Client: The target is a Staphylococcaceae protein annotated as polyketide cyclase / dehydrase and lipid transport.

Target sequence: MEIYSYQNDKLEASPEDVFAVINDDEQLKNIFSILKDIEYNTKGKRSKGTKFRITLGVRNKTYRFRNEITEYDENRRIVMKTKLKQGVITTLFNVEPSGTCTKLTVQSLIESGMGVRVFAMTAKPVVRSVMNKEMKKLEDAVAAESSL

Starting minibinder: MSLLERVEKLAERIAKNEDAAEEYLVFVLDKIVQELKSNSENLSPEEIEKILEEIEKGAEAILKQ

Predicted starting complex, target first:
């Protein structure tokens, strides 16, 4: 079940510059207000098999999730899986040339029992609104990175 | 109007207000965390309706503030 989808094929930056923003933990924490922390189980750069824990914060509540990068193709693609007790969220980031611009695709899918899917389904309008604002901040960060 | 349609319209109204949207995210995330432990692959129509009623109540409470 899809919980979020974003696509912009008119980013005025190189694929390398777009990917650099997505691949930078400090930039991600500055861009995404709900992303409070990223903690790695093993030291090193992001690669296939890298495991990490994220801390999300909304208002006065925090939520922690374990993640694993299942695909990592530098300057092109990251796929990660967020482990739930009885489910998984798969998030992908795809970066590719689009004429003189760059296309960024972000998609999140949830696989879970029916109870969780009902909650997630009814949340989609809110997730879209919140995440589209966060993705606009990412677009601005990409533009700032590229203009120098 | 069906219960699902009512919930969807409430969520769309909530999505237009940043404070309401954040409260709704907390509500949903808390429920997702709780439901993961008791989650069943197959729910009866009655069980789905109870979940939607719970969501409607939560959404209405957020909009009333």
């Amino acid at each position: 079940m899809e919980i979020y989808s974003y696509q912009n094929d008119k980013l005025e930056a190189s694929p390398e510059d777009v990917f650099a923003v997505i691949n930078d933990d400090e930039q991600l924490k500055n861009i995404f207000s709900i992303l409070k922390d990223i903690e790695y189980n093993t030291k090193g750069k992001r690669s296939k098999g890298t495991k990490f824990r994220i801390t999300l914060g909304v208002r006065n509540k925090t939520y922690r999730f374990r993640n694993e990068i299942t695909e990592y193709d530098e300057n092109r693609r990251i796929v990660m899986k967020t482990k739930l007790k009885q489910g998984v969220i798969t998030t992908l980031f795809n970066v590719e040339p689009s004429g003189t611009c760059t296309k960024l695709t972000v998609q999140s899918l949830i696989e879970s029992g029916m109870g969780v899917r009902v909650f997630a389904m009814t949340a989609k309008p809110v997730v879209r609104s919140v995440m589209n604002k966060e993705m606009k901040k990412l677009e601005d960060a990409v533009a700032a990175e590229s203009s120098l | 109007m069906s219960l699902l349609e009512r919930v969807e319209k409430l969520a769309e109204r909530i999505a237009k207000n940043e404070d309401a949207a954040e409260e709704y995210l907390v509500f949903v995330l808390d429920k997702i965390v709780q439901e993961l432990k008791s989650n069943s692959e197959n729910l009866s129509p009655e069980e789905i309706e109870k979940i939607l009623e719970e969501i409607e109540k939560g959404a209405e409470a957020i909009l009333k503030q």

Consultant: All the structures and binding effects here are computed predictions, not measurements.

Client: The first trial puts leucine in place of the binder's Ile55. How would you characterise the impact on the bound state?

Consultant: It is predicted to be unaltered. From helix 3, either side chain rests against the target's Phe119 and Thr122, so the patch seems to accept both greasy shapes. The starting design remains the running best.

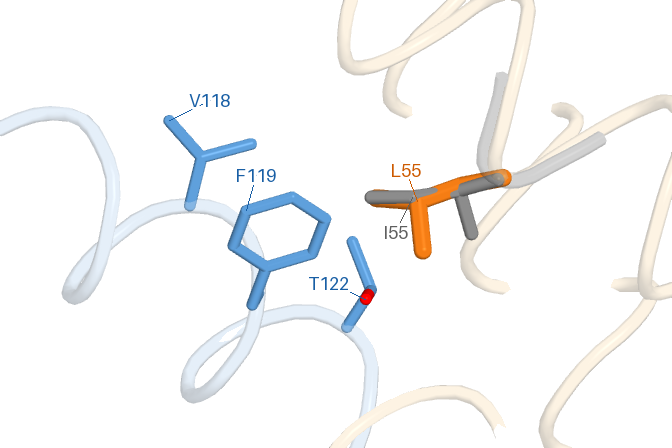
Leucine in place of Ile55 near the target's Val118, Phe119 and Thr122, with the old side chain gray, the new one orange and target residues blue. Each close-up shows one of several predicted models, with close polar atoms joined by dashes; the text follows the consensus of the predictions, so the two can differ.

Client: Say we put leucine in place of Asp30, in helix 2. Gain, loss, or no real change in binding?

Consultant: A predicted loss, so the swap is dropped. Aspartate forms a salt bridge with the target's Lys61 and a hydrogen bond with its Tyr63. Leucine can make neither and only grazes Tyr63, which suggests this spot needs a polar partner.

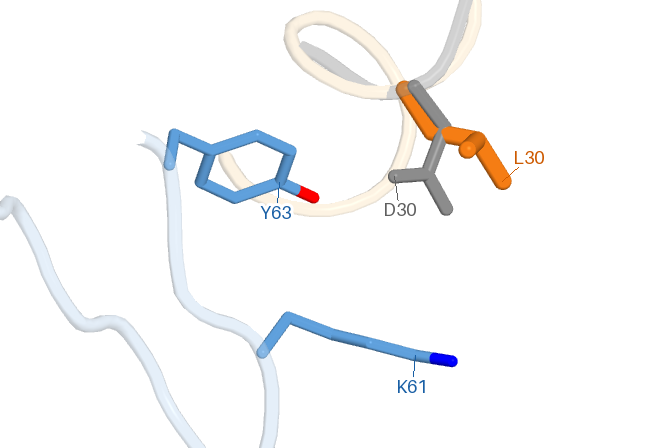
Leucine in place of Asp30, with the target's Lys61 and Tyr63.

Client: What happens to affinity with glutamate in place of the binder's loop residue Asn39?

Consultant: Predicted affinity holds steady. In this design asparagine only brushes the target's Gln86. Glutamate leans on that residue and pairs with the target's Lys85, but surface charges are already well served by water, which may explain the lack of benefit. Asn39 stays.

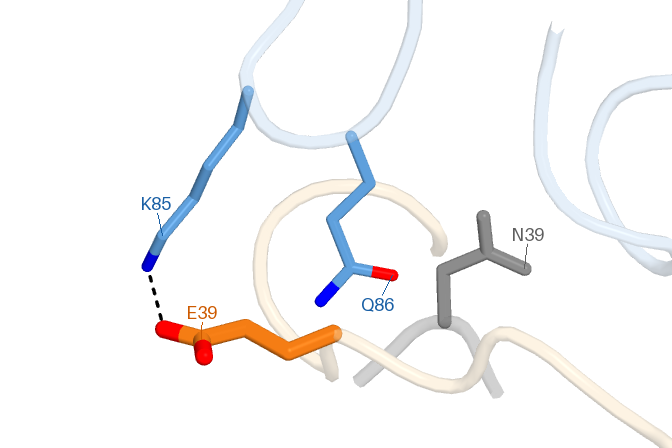
Glutamate in place of Asn39 near the target's Lys85 and Gln86, with the old binder overlaid on the new pose.

Client: True or false: tyrosine in place of Leu4, in helix 1, weakens the binder.

Consultant: False; its modelled binding barely shifts. Leucine hardly reaches the target's Met121, whereas the larger ring lies against both Met121 and Thr122. Extra contact near the binder's tip apparently counts for little, and Leu4 stays.

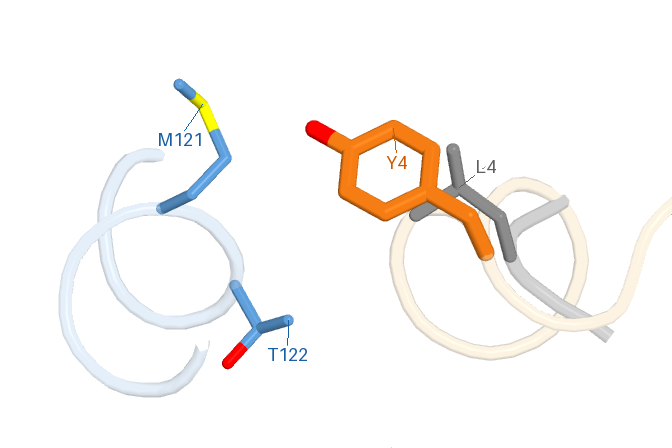
Tyrosine in place of Leu4, with the target's Met121 and Thr122.

Client: Does glycine in place of Glu35, in the loop after helix 2, leave binding intact?

Consultant: Yes, and it is predicted to improve it, making this the running best. Glutamate lies against the target's Phe119, while glycine only skims its Lys85 and Gln86. Elsewhere, the binder's Val28 leaves Phe119, but salt bridges appear from its Glu18 to the target's Lys133, and from its Asp19 and Glu23 to the target's Arg59. Removing a charge beside a greasy ring may help, as may glycine's freedom to let the loop settle.

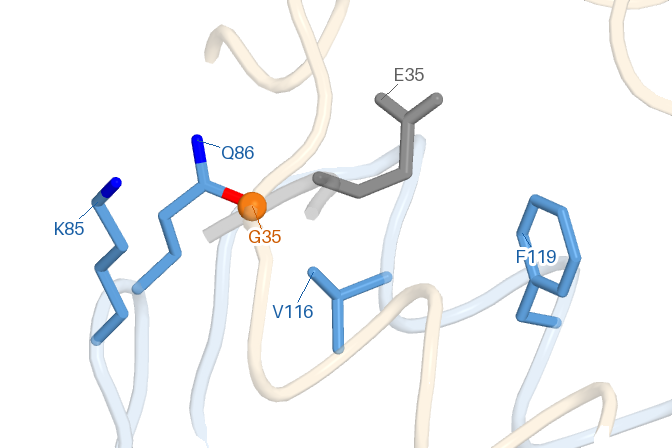
Glycine in place of Glu35, with the target's Lys85, Gln86, Val116 and Phe119.

Client: Consider valine in place of Ile48, in helix 3 of that Gly35 design. Does it raise, lower, or preserve binding?

Consultant: It preserves predicted binding. Valine is one carbon smaller yet still meets the target's Met114, so that carbon seems dispensable. The running best is unchanged.

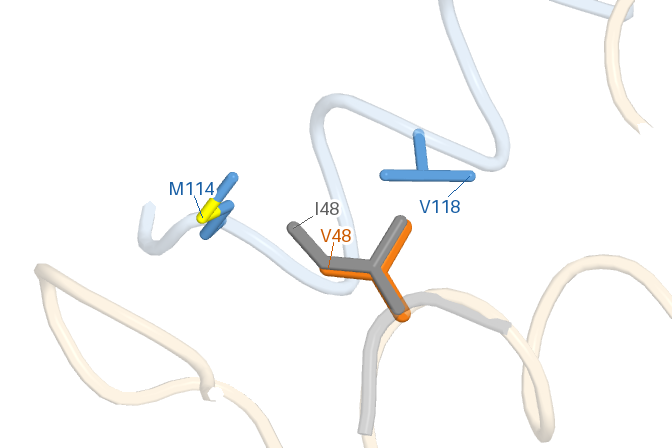
Valine in place of Ile48, with the target's Met114 and Val118.

Client: How does threonine in place of Val26, in helix 2, affect the bound state?

Consultant: Its computed stability is about the same, and Val26 stays. Threonine, similar in shape, keeps the target's Val58 and Arg59 and shows a backbone hydrogen bond to its Tyr63, while contact with its Lys61 passes to the binder's Asp30. The binder's Glu22 and Glu23 lose their salt bridges to Arg59, evidently at little net cost.

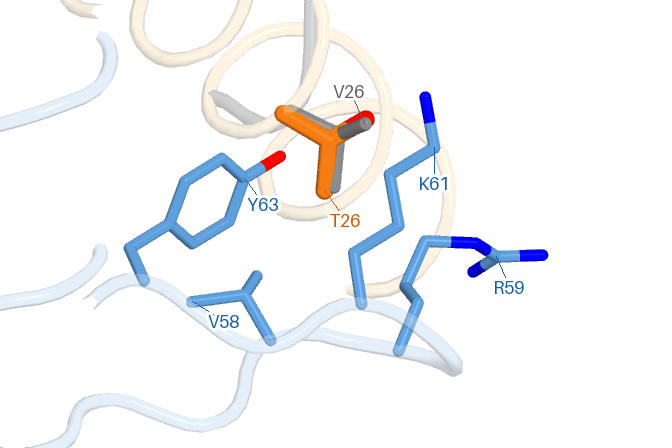
Threonine in place of Val26, with the target's Val58, Arg59, Lys61 and Tyr63.

Client: Say we try serine in place of Glu54, in helix 3. Gain, loss, or no real change?

Consultant: No real change is predicted. Glutamate is only just within reach of the target's Phe119, and serine makes no lasting contact, so there was probably little to lose. The swap isn't kept.

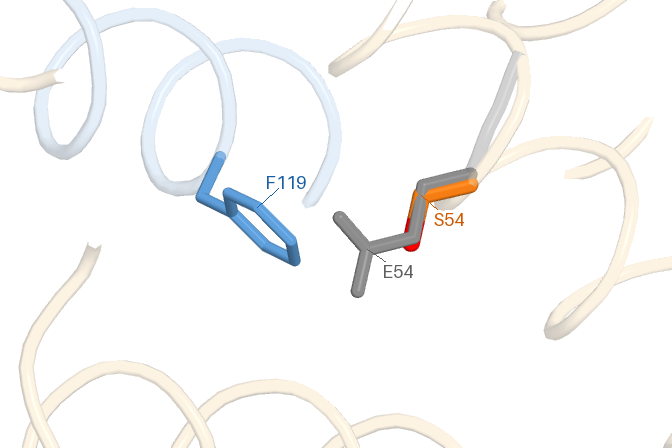
Serine in place of Glu54, with the target's Phe119.

Client: What happens to affinity when tyrosine goes in place of Leu29, in helix 2?

Consultant: Predicted affinity falls, so Leu29 stays. Leucine sits against the target's Tyr63, and tyrosine reaches its Phe65 and Phe119 as well. Other contacts shift both ways: the binder's Tyr24 and Leu25 gain some, but its Ala15 leaves the target's Pro125, and its Glu22 and Glu23 lose their bridges to the target's Arg59. The ring may be bulky enough to disturb how the helices sit.

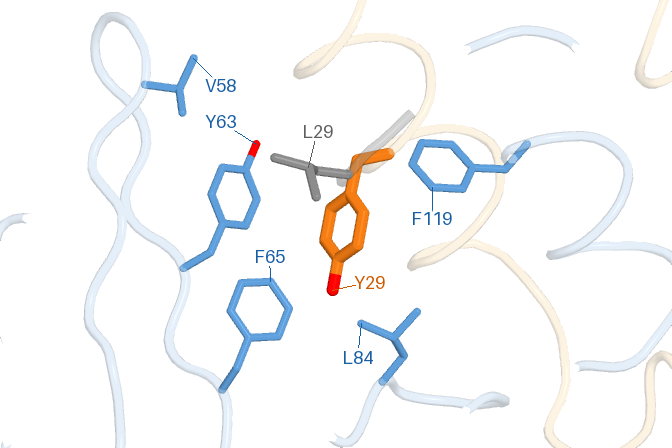
Tyrosine in place of Leu29, with the target's Val58, Tyr63, Phe65, Leu84 and Phe119.

Client: True or false: glycine in place of Glu22, in helix 2, makes for a weaker binder.

Consultant: False; predicted binding hardly moves. Glutamate lies against the target's Val58 and Arg59 and pairs with the arginine's charge, while glycine scarcely touches either. The binder's Leu25 picks up the target's Val126 and Val130, perhaps compensating. The running best keeps Glu22.

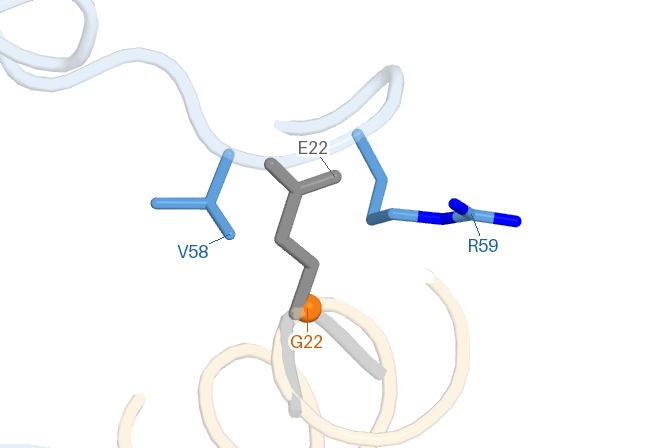
Glycine in place of Glu22, with the target's Val58 and Arg59.

Client: Does phenylalanine in place of Tyr24, also in helix 2, leave binding intact?

Consultant: Yes, and modelled binding improves, so this becomes the running best, with Gly35 carried along. Both rings nestle against the target's Ala123 and Val126, and only tyrosine's hydroxyl and its hydrogen bond to the target's Thr122 go. A hydroxyl must shed water to enter a greasy site, and that bond plausibly fails to repay the cost.

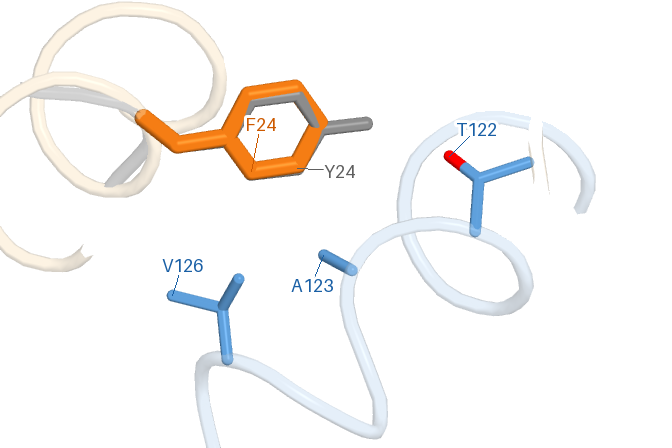
Phenylalanine in place of Tyr24, with the target's Thr122, Ala123 and Val126.

Client: Consider phenylalanine in place of Lys31, further along that helix. Does it raise, lower, or preserve binding?

Consultant: It lowers predicted binding sharply and is discarded. Lysine lies against the target's Phe119. With phenylalanine the binder takes a different pose, and the ring meets the target's Ile34, Val127 and Val130 instead. The ring may fit the original site poorly or favor another greasy patch; the contacts don't settle which.

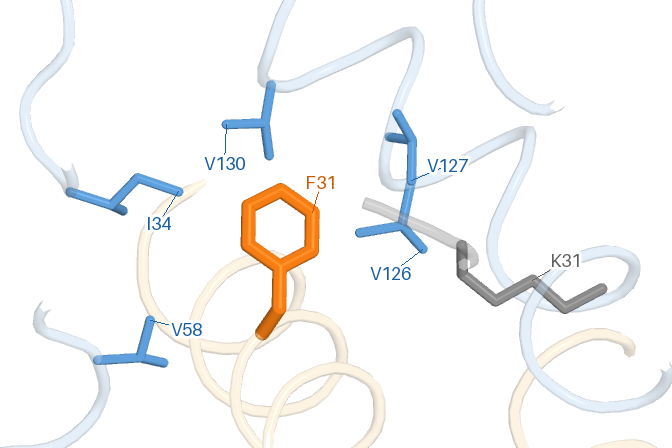
Phenylalanine in place of Lys31 with the target's Ile34, Val58, Val126, Val127 and Val130, the old binder overlaid on the new pose.

Client: How would you characterise the bound state with tyrosine in place of Ile14, in helix 1?

Consultant: It is strongly destabilised in the prediction, so Ile14 stays. Isoleucine fits against the target's Val126, which tyrosine only grazes. The binder's neighbouring Ala15 loses Val126 too, although its Leu25 gains the target's Val130. A long ring with a polar tip seems to spoil the close fit of helix 1.

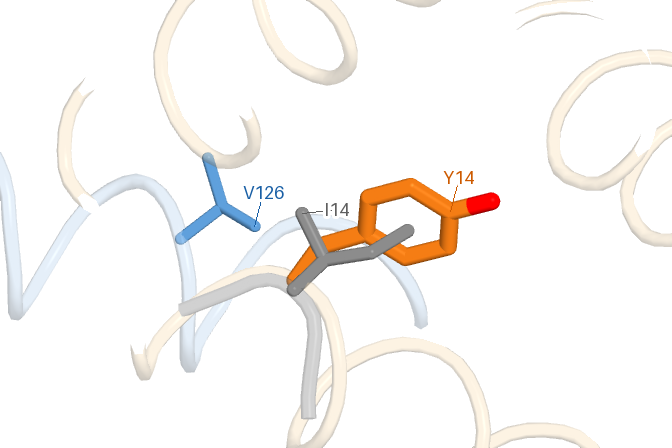
Tyrosine in place of Ile14, with the target's Val126.

Client: Say we use glutamate in place of Asp19, at the start of helix 2. Gain, loss, or no real change?

Consultant: No real change in computed binding, and Asp19 stays. The longer acid keeps the salt bridge to the target's Arg59, though a backbone hydrogen bond to it is lost, along with the bridge from the binder's Glu22. That flexible arginine appears to accept several arrangements of nearby acids.

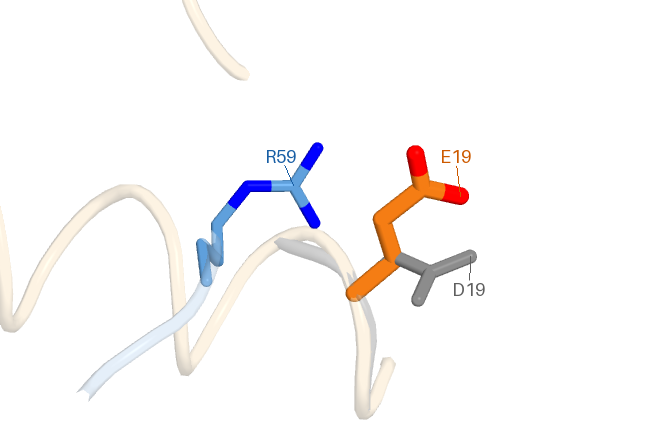
Glutamate in place of Asp19, with the target's Arg59.

Client: What happens to affinity with valine in place of the loop's Asn39?

Consultant: It is expected to fall, so the swap is dropped. In the running best, asparagine now contacts the target's Gln86, Gly113 and Val116, and hydrogen bonds to the backbone of its Gly115 and Val116. Valine has no polar side chain and barely meets Gln86, and the binder's Ser40 loses its backbone bond to the target's Met114. Losing this network probably explains the decline. Glutamate was tolerated earlier, but in a design where Asn39 was hardly engaged.

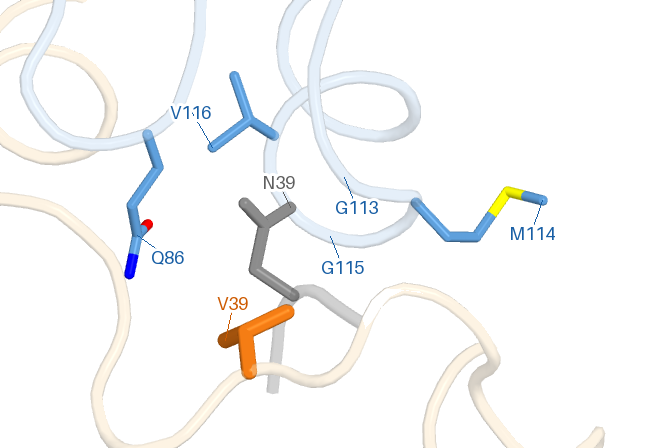
Valine in place of Asn39, with the target's Gln86, Gly113, Met114, Gly115 and Val116.

Client: True or false: phenylalanine in place of Ala15, in helix 1, weakens the binder.

Consultant: True, it is predicted to become much weaker, and Ala15 stays. Alanine tucks against the target's Pro125 and Val126, with a backbone hydrogen bond to its Ser129. Phenylalanine keeps the first two contacts but loses the bond. The binder's Glu12, Ile14 and Glu22 also part from the target's Pro125, Val126 and Val58 respectively, as though the ring wedges the proteins apart.

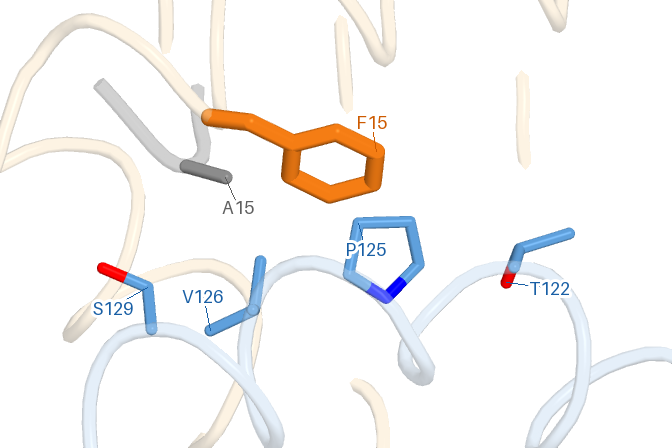
Phenylalanine in place of Ala15, with the target's Thr122, Pro125, Val126 and Ser129.

Client: Does valine in place of Ile32, late in helix 2, leave binding intact?

Consultant: Yes, essentially untouched in the prediction. Isoleucine spans the target's Leu84 and Val116, while the shorter valine reaches only Leu84, which seems sufficient. The running best keeps Ile32.

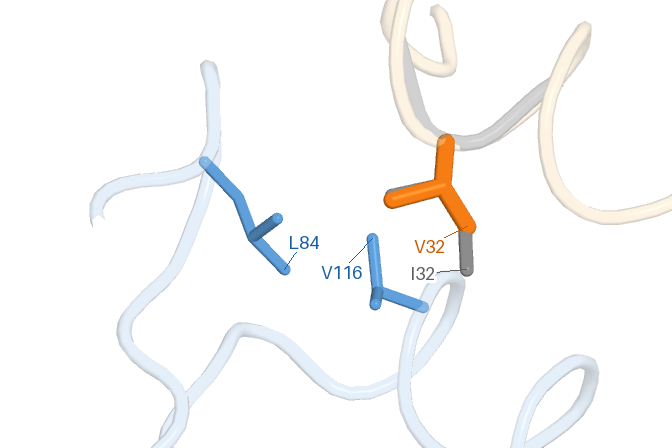
Valine in place of Ile32, with the target's Leu84 and Val116.

Client: Consider glutamine in place of the binder's Glu22. Does it raise, lower, or preserve binding?

Consultant: It preserves modelled binding and isn't adopted. Glutamine still lies against the target's Val58 and Arg59, but without a charge it forms no salt bridge. Together with the glycine result, that suggests this particular bridge is optional.

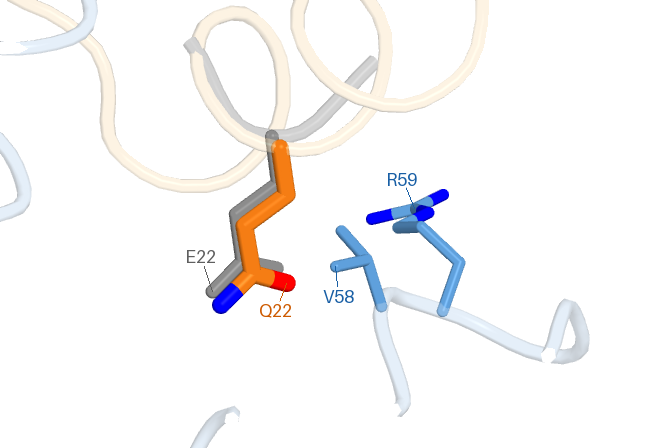
Glutamine in place of Glu22, with the target's Val58 and Arg59.

Client: Which design comes out best overall?

Consultant: The one with glycine in place of Glu35 and phenylalanine in place of Tyr24. It is predicted to bind far better than the start, with a confidently modelled interface.

Final sequence: MSLLERVEKLAERIAKNEDAAEEFLVFVLDKIVQGLKSNSENLSPEEIEKILEEIEKGAEAILKQ

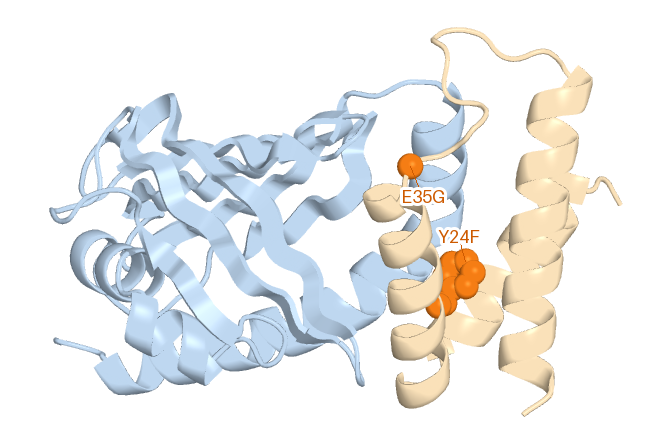
The final complex, target pale blue and binder pale orange, with orange spheres marking the changes at binder positions 24 and 35.

Client: So what does this target want from a binder?

Consultant: The predictions favor a snug, greasy fit along the target's helical stretch from Met114 to Val126. On the binder, that means compact Ile14, tiny Ala15 and a ring without a hydroxyl at position 24. Binder positions 32, 48 and 55 also cover this stretch and tolerate similar aliphatic side chains.

Against the target's strands, they favor leucine at binder position 29 and aspartate at 30, paired with the target's Lys61 and Tyr63. In the binder's loop, they favor glycine at 35 and an asparagine at 39 that bonds to the target's backbone. Acids gather around the target's Arg59, but the charge at binder position 22 looks dispensable.

They disfavor aromatic rings at binder positions 14, 15, 29 and 31, and greasy replacements for Asp30 or Asn39. Extra contacts alone promise little here: both predicted improvements come from removing atoms.